How does a binder grip a surface that mixes exposed hydrophobic side chains, acidic residues and loops with open backbone groups? Covering hydrophobic atoms is generally favorable, but a polar group that loses its water needs a new partner. That is the problem facing a nanobody (VHH) at this site on a thioredoxin domain-containing protein from lampreys (Petromyzontidae).

Target sequence: VTFYFSSQSDFDEIKGCAGSRLIILFFTAKWCGPCQQIKEPYHTMAEKEEYNAVFCEVDVDEAADLLSSFGINCMPTFVFFKDGIQLEKLEGGSQGNLRKRIEKYE

Starting nanobody: QVQLQESGGGLVQAGDSLRLSCAASGRTSGITIMGWFRQAPGKEREFVAASDGINYLKDSVKGRFTISRNNAKNTVYLQMNSLKPEDTAVYYCVALSGGSGSSDGDNLYTMYWGQGTQVTVSS

In silico complex, binder last:
């Protein structure tokens, strides 16, 4: 299941609920072609591939302030958190790189 | 590197029109998308419009705002009609460069932001 959020308080709520699970933040926009290309694979990972992770989606059209909060300069960008610690920002829409990071950190 | 310069902001009355312009310079050959965000006092920055050949507008401004581009000049325009006090904000130009995918992660947009231009709509 993919969780959508648009504010820092929404993210704080997800951190409280995730426990020790990996949290993935997918920064995306409707007008971002590379983002749209990886969106279905991302949802498939969240719904059908049994990762021990919380899959989140941040639509920058509704959450542009989060771009500055997380230092996002490229799209798509995936941010990985675990136990309240940001582990990595992964820039770009490579499904292979995304899978490697999820497997590394989960 | 891409530099963006906005112009056309100002103080107007409700019902007036304004046209914002944003010209890109520097490494402009890779720019795929240009668009506009805005930030009202005390509020979060929000999307207004973008264009990659197809125009995208926020629902709340559809019918009042129009986006267009002159690719030869690397310039995007925001035509704002029937302005309301709630349209008061700093309007920021954005440009996205890149977008050609490869098999292993070069498929991304780098985002560039302008300095912003103030639009104030008095009642």

Every structure and binding effect here is computed, not measured. Numbering runs sequentially along each chain and follows no antibody scheme. Substitutions are always in the binder, and each variant is compared with the reference, the best design so far.

## L108→T

Is the L108→T variant predicted to be the better binder? No, it is predicted to be worse. In the starting design, this CDR3 leucine lies against target C74, E91 and G92. The variant yields no reliable pose, so we can only infer that threonine's hydroxyl is poorly suited to a spot that held a hydrocarbon.

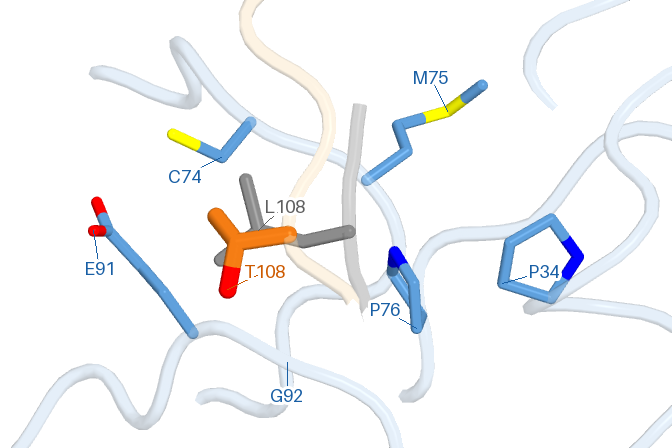
L108→T near target C74, E91 and G92, with the old side chain in gray, the new one in orange and target residues in blue. Here and below, any dashes link polar atoms that lie close in one sampled model; the text counts only contacts that most of the models share.

## G105→E

Suppose G105→E is introduced. What happens to binding? Probably very little. Neither glycine nor glutamate keeps in touch with the target from this CDR3 position, so the added charge has no evident partner. The starting design remains the reference.

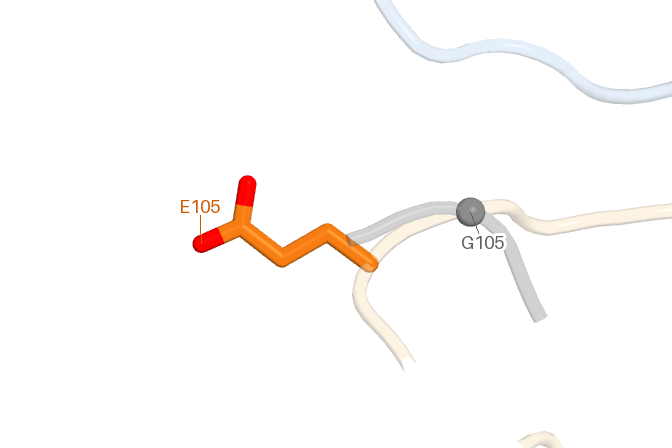
G105→E, with the old binder laid onto the new pose and no target residue near enough to draw.

## G99→D, D104→L and N107→A

Would dropping the variant with G99→D, D104→L and N107→A mean missing a better binder? No, it is predicted to bind about the same. Binder position 99 has no lasting contact either way, and position 104 loses only a glancing one with target N97.

Alanine at 107 gives up a hydrogen bond to target Q37, yet still rests on target P34 and bonds backbone to backbone with target G93. The Q37 bond therefore looks dispensable.

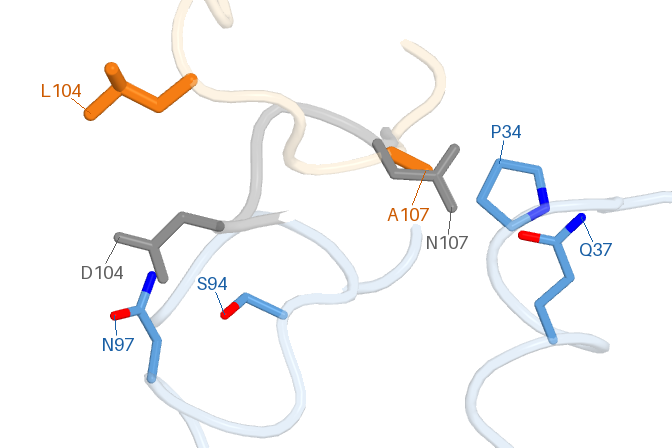
N107→A and D104→L with target P34, Q37, S94 and N97.

## Y109→W

Is Y109→W predicted to make a better binder? No, a comparable one. Like tyrosine, tryptophan covers target C32 and P34 and keeps a main-chain hydrogen bond with target M75. The larger ring also reaches target G33, while binder A50 loses touch with target W31. The extra aromatic surface brings no apparent net gain.

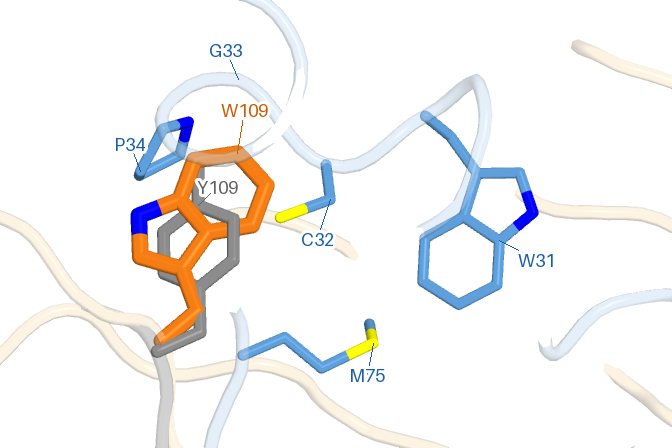
Y109→W with target W31, C32, G33, P34 and M75.

## L108→V

What would L108→V do to binding? Little change is expected. Valine still meets target C74 but falls short of target E91 and G92, so leucine's full reach seems unnecessary. Valine and threonine have nearly the same shape, which suggests that polarity is what sets threonine back. The reference keeps its leucine.

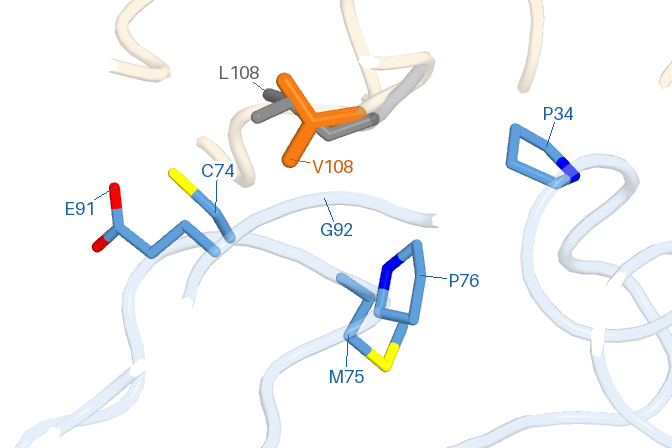
L108→V with target C74, E91 and G92.

## G99→L, S103→T and G105→L

If we set aside the variant with G99→L, S103→T and G105→L, do we miss a better binder? No, its modelled binding is much the same. None of these CDR3 positions holds a contact with the target before or after. Added hydrophobic surface presumably earns nothing when it has nothing to lie against.

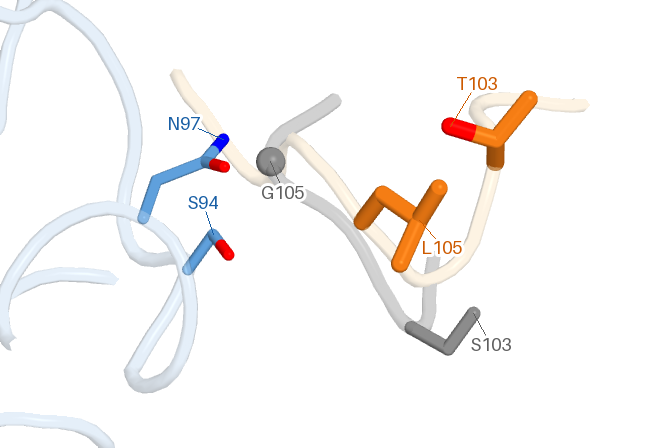
G105→L and S103→T with target S94 and N97.

## N107→Y, Y109→F and M111→R

Is the variant combining N107→Y, Y109→F and M111→R predicted to bind better? No, it is predicted to be far worse. In the reference, binder M111 nestles among target L67, I72, N73 and M75 and pairs its backbone with that of N73, while binder N107 and Y109 both touch target P34.

A charged arginine could be costly in methionine's largely hydrophobic patch. But the variant has no trustworthy pose, and the three substitutions cannot be separated here.

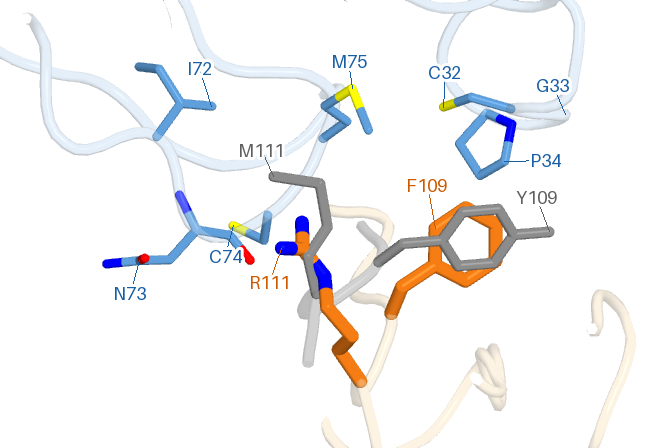
Y109→F and M111→R with target C32, P34, I72, N73 and M75.

## N107→Y

Suppose N107→Y is made alone. How does binding respond? It probably changes little. Tyrosine keeps the contact with target P34 and the backbone bond with target G93, losing the bond to target Q37. The preceding setback therefore seems to come from Y109→F, M111→R or the combination.

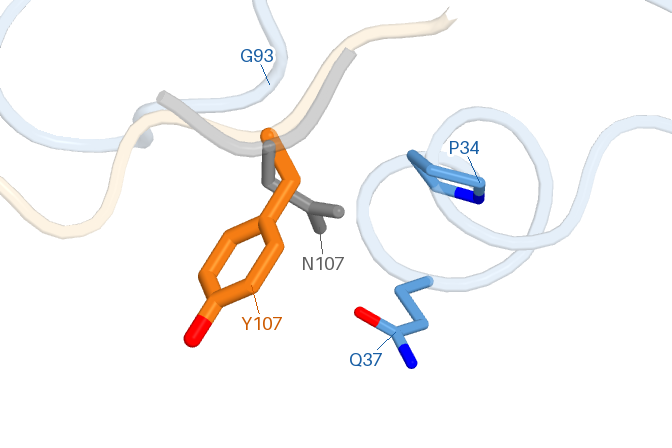
N107→Y with target P34, Q37 and G93.

## Y109→L

Would leaving Y109→L out of the panel mean missing a better binder? Yes, it is predicted to bind better, and it becomes the reference. Leucine retains the contact with target P34 and the backbone bond with target M75, but no longer reaches target C32. These contacts do not explain the gain. Perhaps a compact aliphatic side chain settles beside the proline more easily than an aromatic ring does.

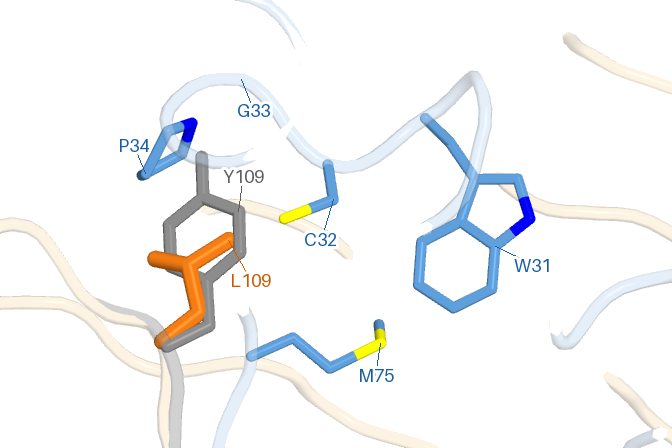
Y109→L with target C32, P34 and M75.

## N107→P

Is N107→P predicted to improve on the reference that now carries L109? No, it is predicted to be comparable, and the reference stays. Proline preserves the contact with target P34 and adds one with target G93, while binder T110 parts from target C74. The backbone bond with G93 survives. Since proline has no amide hydrogen, that bond presumably uses its carbonyl.

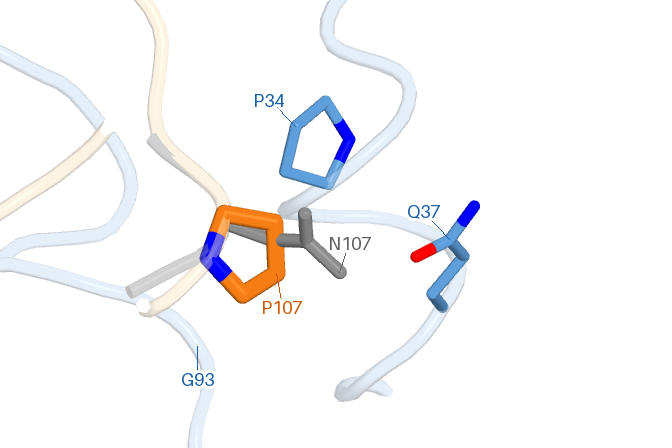
N107→P with target P34, Q37 and G93.

## D106→N, N107→P and L108→V

Suppose D106→N, N107→P and L108→V arrive together. What happens to binding? It is expected to improve, and all three join the reference. Binder D106 only grazes target E91 and N97, whereas N106 hydrogen-bonds to the backbone of target E91, G93 and S94 and lies against target G92 and S94. Binder P107 again adds contact with target G93, and binder V108 holds target C74 and G92 while releasing E91.

Unlike aspartate, asparagine has a side chain that can donate hydrogen bonds, and it brings no negative charge toward target E91. The other two substitutions change little singly, so D106→N is the likeliest contributor, though it is never tested alone.

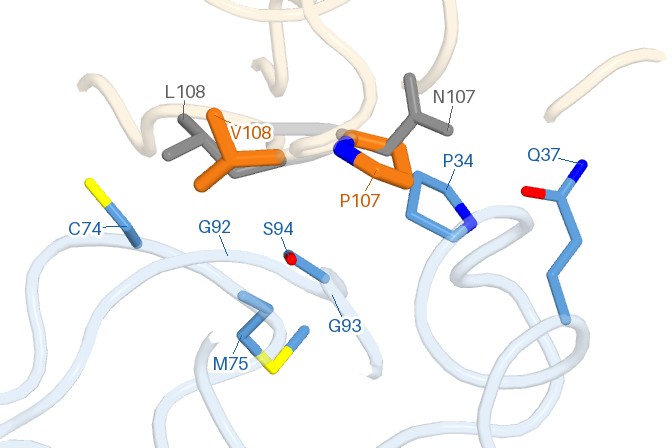
N107→P and L108→V with target P34, C74, G92, G93 and S94.

## A50→N, L96→F and M111→L

Would we miss a better binder by dropping the variant with A50→N, L96→F and M111→L? No, its predicted binding falls sharply. Leucine at 111 keeps the backbone bond with target N73 but loses methionine's packing against target L67, I72 and N73 through M75. Asparagine at CDR2 position 50 scarcely reaches target W31, and binder F47 and Y56 lose that ring too. Binder N106 also loses its bond to target E91.

New contacts, from binder F96 and V108 to target M75 and from binder L109 to target W31, do not compensate. Both hydrophobic patches seem disturbed, but no single substitution can take the blame.

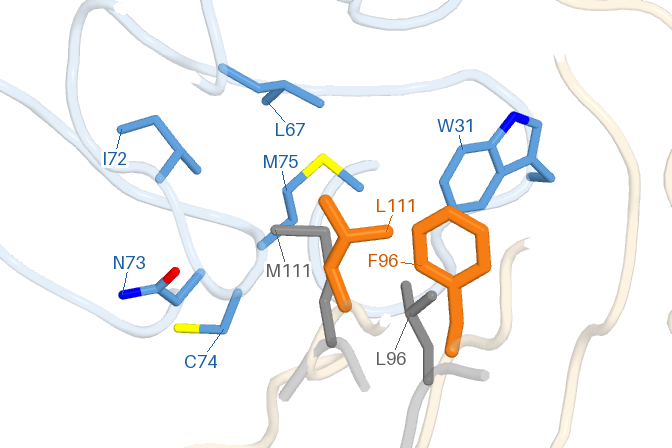
M111→L and L96→F with target W31, L67, I72, N73, C74 and M75.

## L109→F

Is the L109→F variant predicted to be the stronger binder? No, it is predicted to be much weaker. Phenylalanine keeps leucine's interactions with target P34 and M75 and even adds target C32. However, binder N106 loses its bonds to target E91 and G93 and its contact with G92, while binder D104 gains a bond to target N97. The rigid ring may nudge CDR3 out of its fit, so a local gain costs more elsewhere.

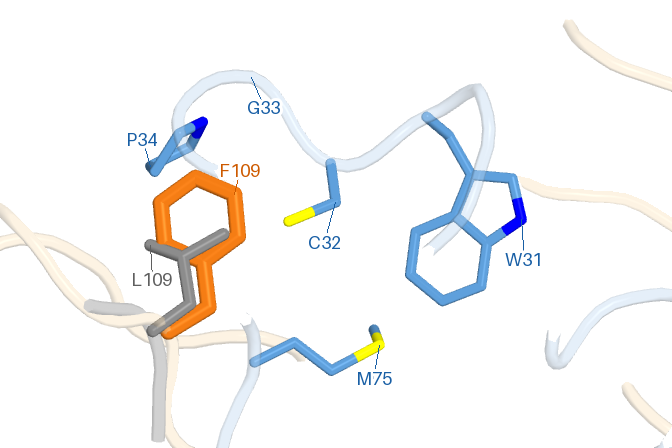
L109→F with target C32, P34 and M75.

## P107→H

What happens to binding if P107→H is introduced? It probably weakens. Histidine still touches target P34 and bonds to the backbone of target G93, but proline's close fit against G93 is gone, as is binder N106's bond to that residue. Position 107 tolerates varied side chains alongside binder D106, so proline may matter mainly when there is an N106 to hold in place. The reference keeps it.

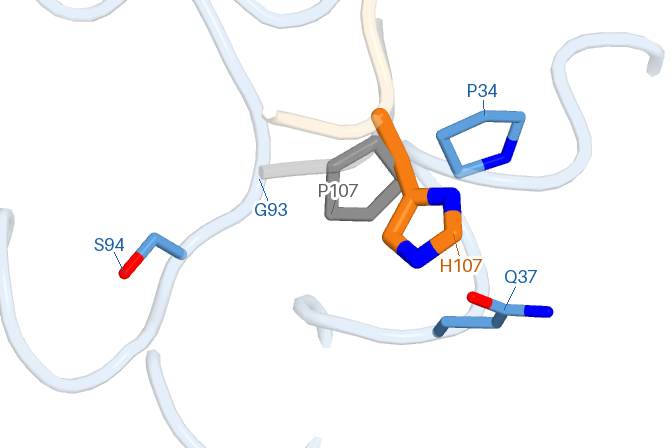
P107→H with target P34, Q37, G93 and S94.

## I33→A

Would passing over I33→A mean missing a better binder? Yes, it is predicted to bind far better, and it becomes the reference. This CDR1 position touches target W31 with either side chain. With alanine, binder D52 and V94 also reach W31, and binder L96 meets target C32. Trimming the branched isoleucine plausibly lets the tryptophan sit deeper among the surrounding binder residues.

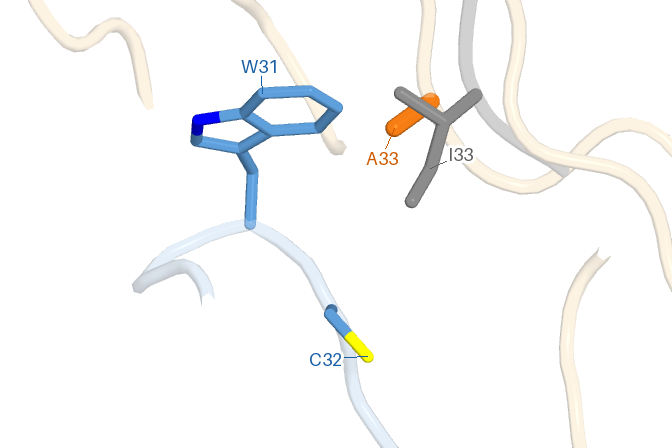
I33→A with target W31 and C32.

## A50→K

Is A50→K predicted to give a better binder? No, a far worse one. Lysine still touches target W31, but the pose shifts and binder A33 and D52 lose that ring. Binder F37, D104 and V108 gain contacts with target D61, N97 and M75, respectively, and binder E44 moves away from the like charge of target D65, yet these changes do not offset the loss. A long, charged side chain probably crowds the space the tryptophan needs.

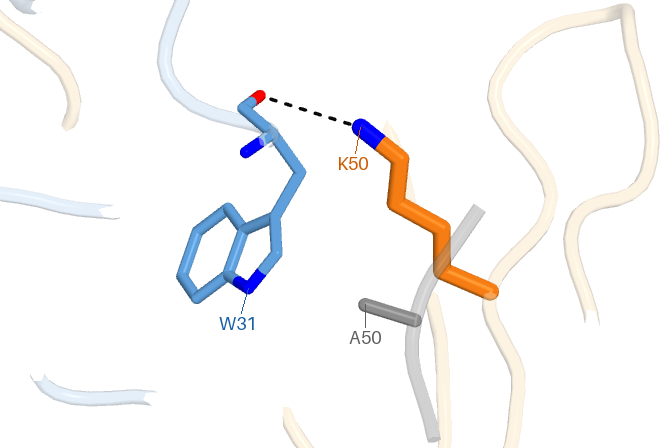
A50→K with target W31.

## The design and its interface

The best design overall carries I33→A, D106→N, N107→P, L108→V and Y109→L, and is predicted to bind far better than the starting nanobody.

Final sequence: QVQLQESGGGLVQAGDSLRLSCAASGRTSGITAMGWFRQAPGKEREFVAASDGINYLKDSVKGRFTISRNNAKNTVYLQMNSLKPEDTAVYYCVALSGGSGSSDGNPVLTMYWGQGTQVTVSS

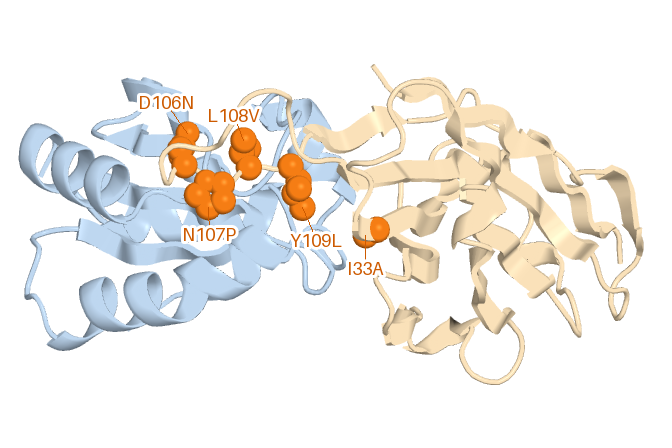
The final complex, with the target in pale blue, the binder in pale orange and side chains that differ from the start as orange spheres.

The predictions favor a roomy, mostly hydrophobic cradle for target W31. Binder F37, F47, Y56, V94 and L96 line it, with D52 alongside and small alanines at 33 and 50.

In CDR3, they favor backbone pairing from binder positions 107, 109 and 111 to target G93, M75 and N73. The preferred side chains are asparagine at 106 together with proline at 107, valine or leucine at 108, leucine at 109 and methionine at 111, although that methionine is only ever replaced alongside other substitutions.

Changes at binder positions 99 and 103 to 105 show no predicted benefit. The predictions argue against bulk at 33, long or polar side chains at 50, histidine at 107 beside N106, threonine at 108 and aromatic rings at 109.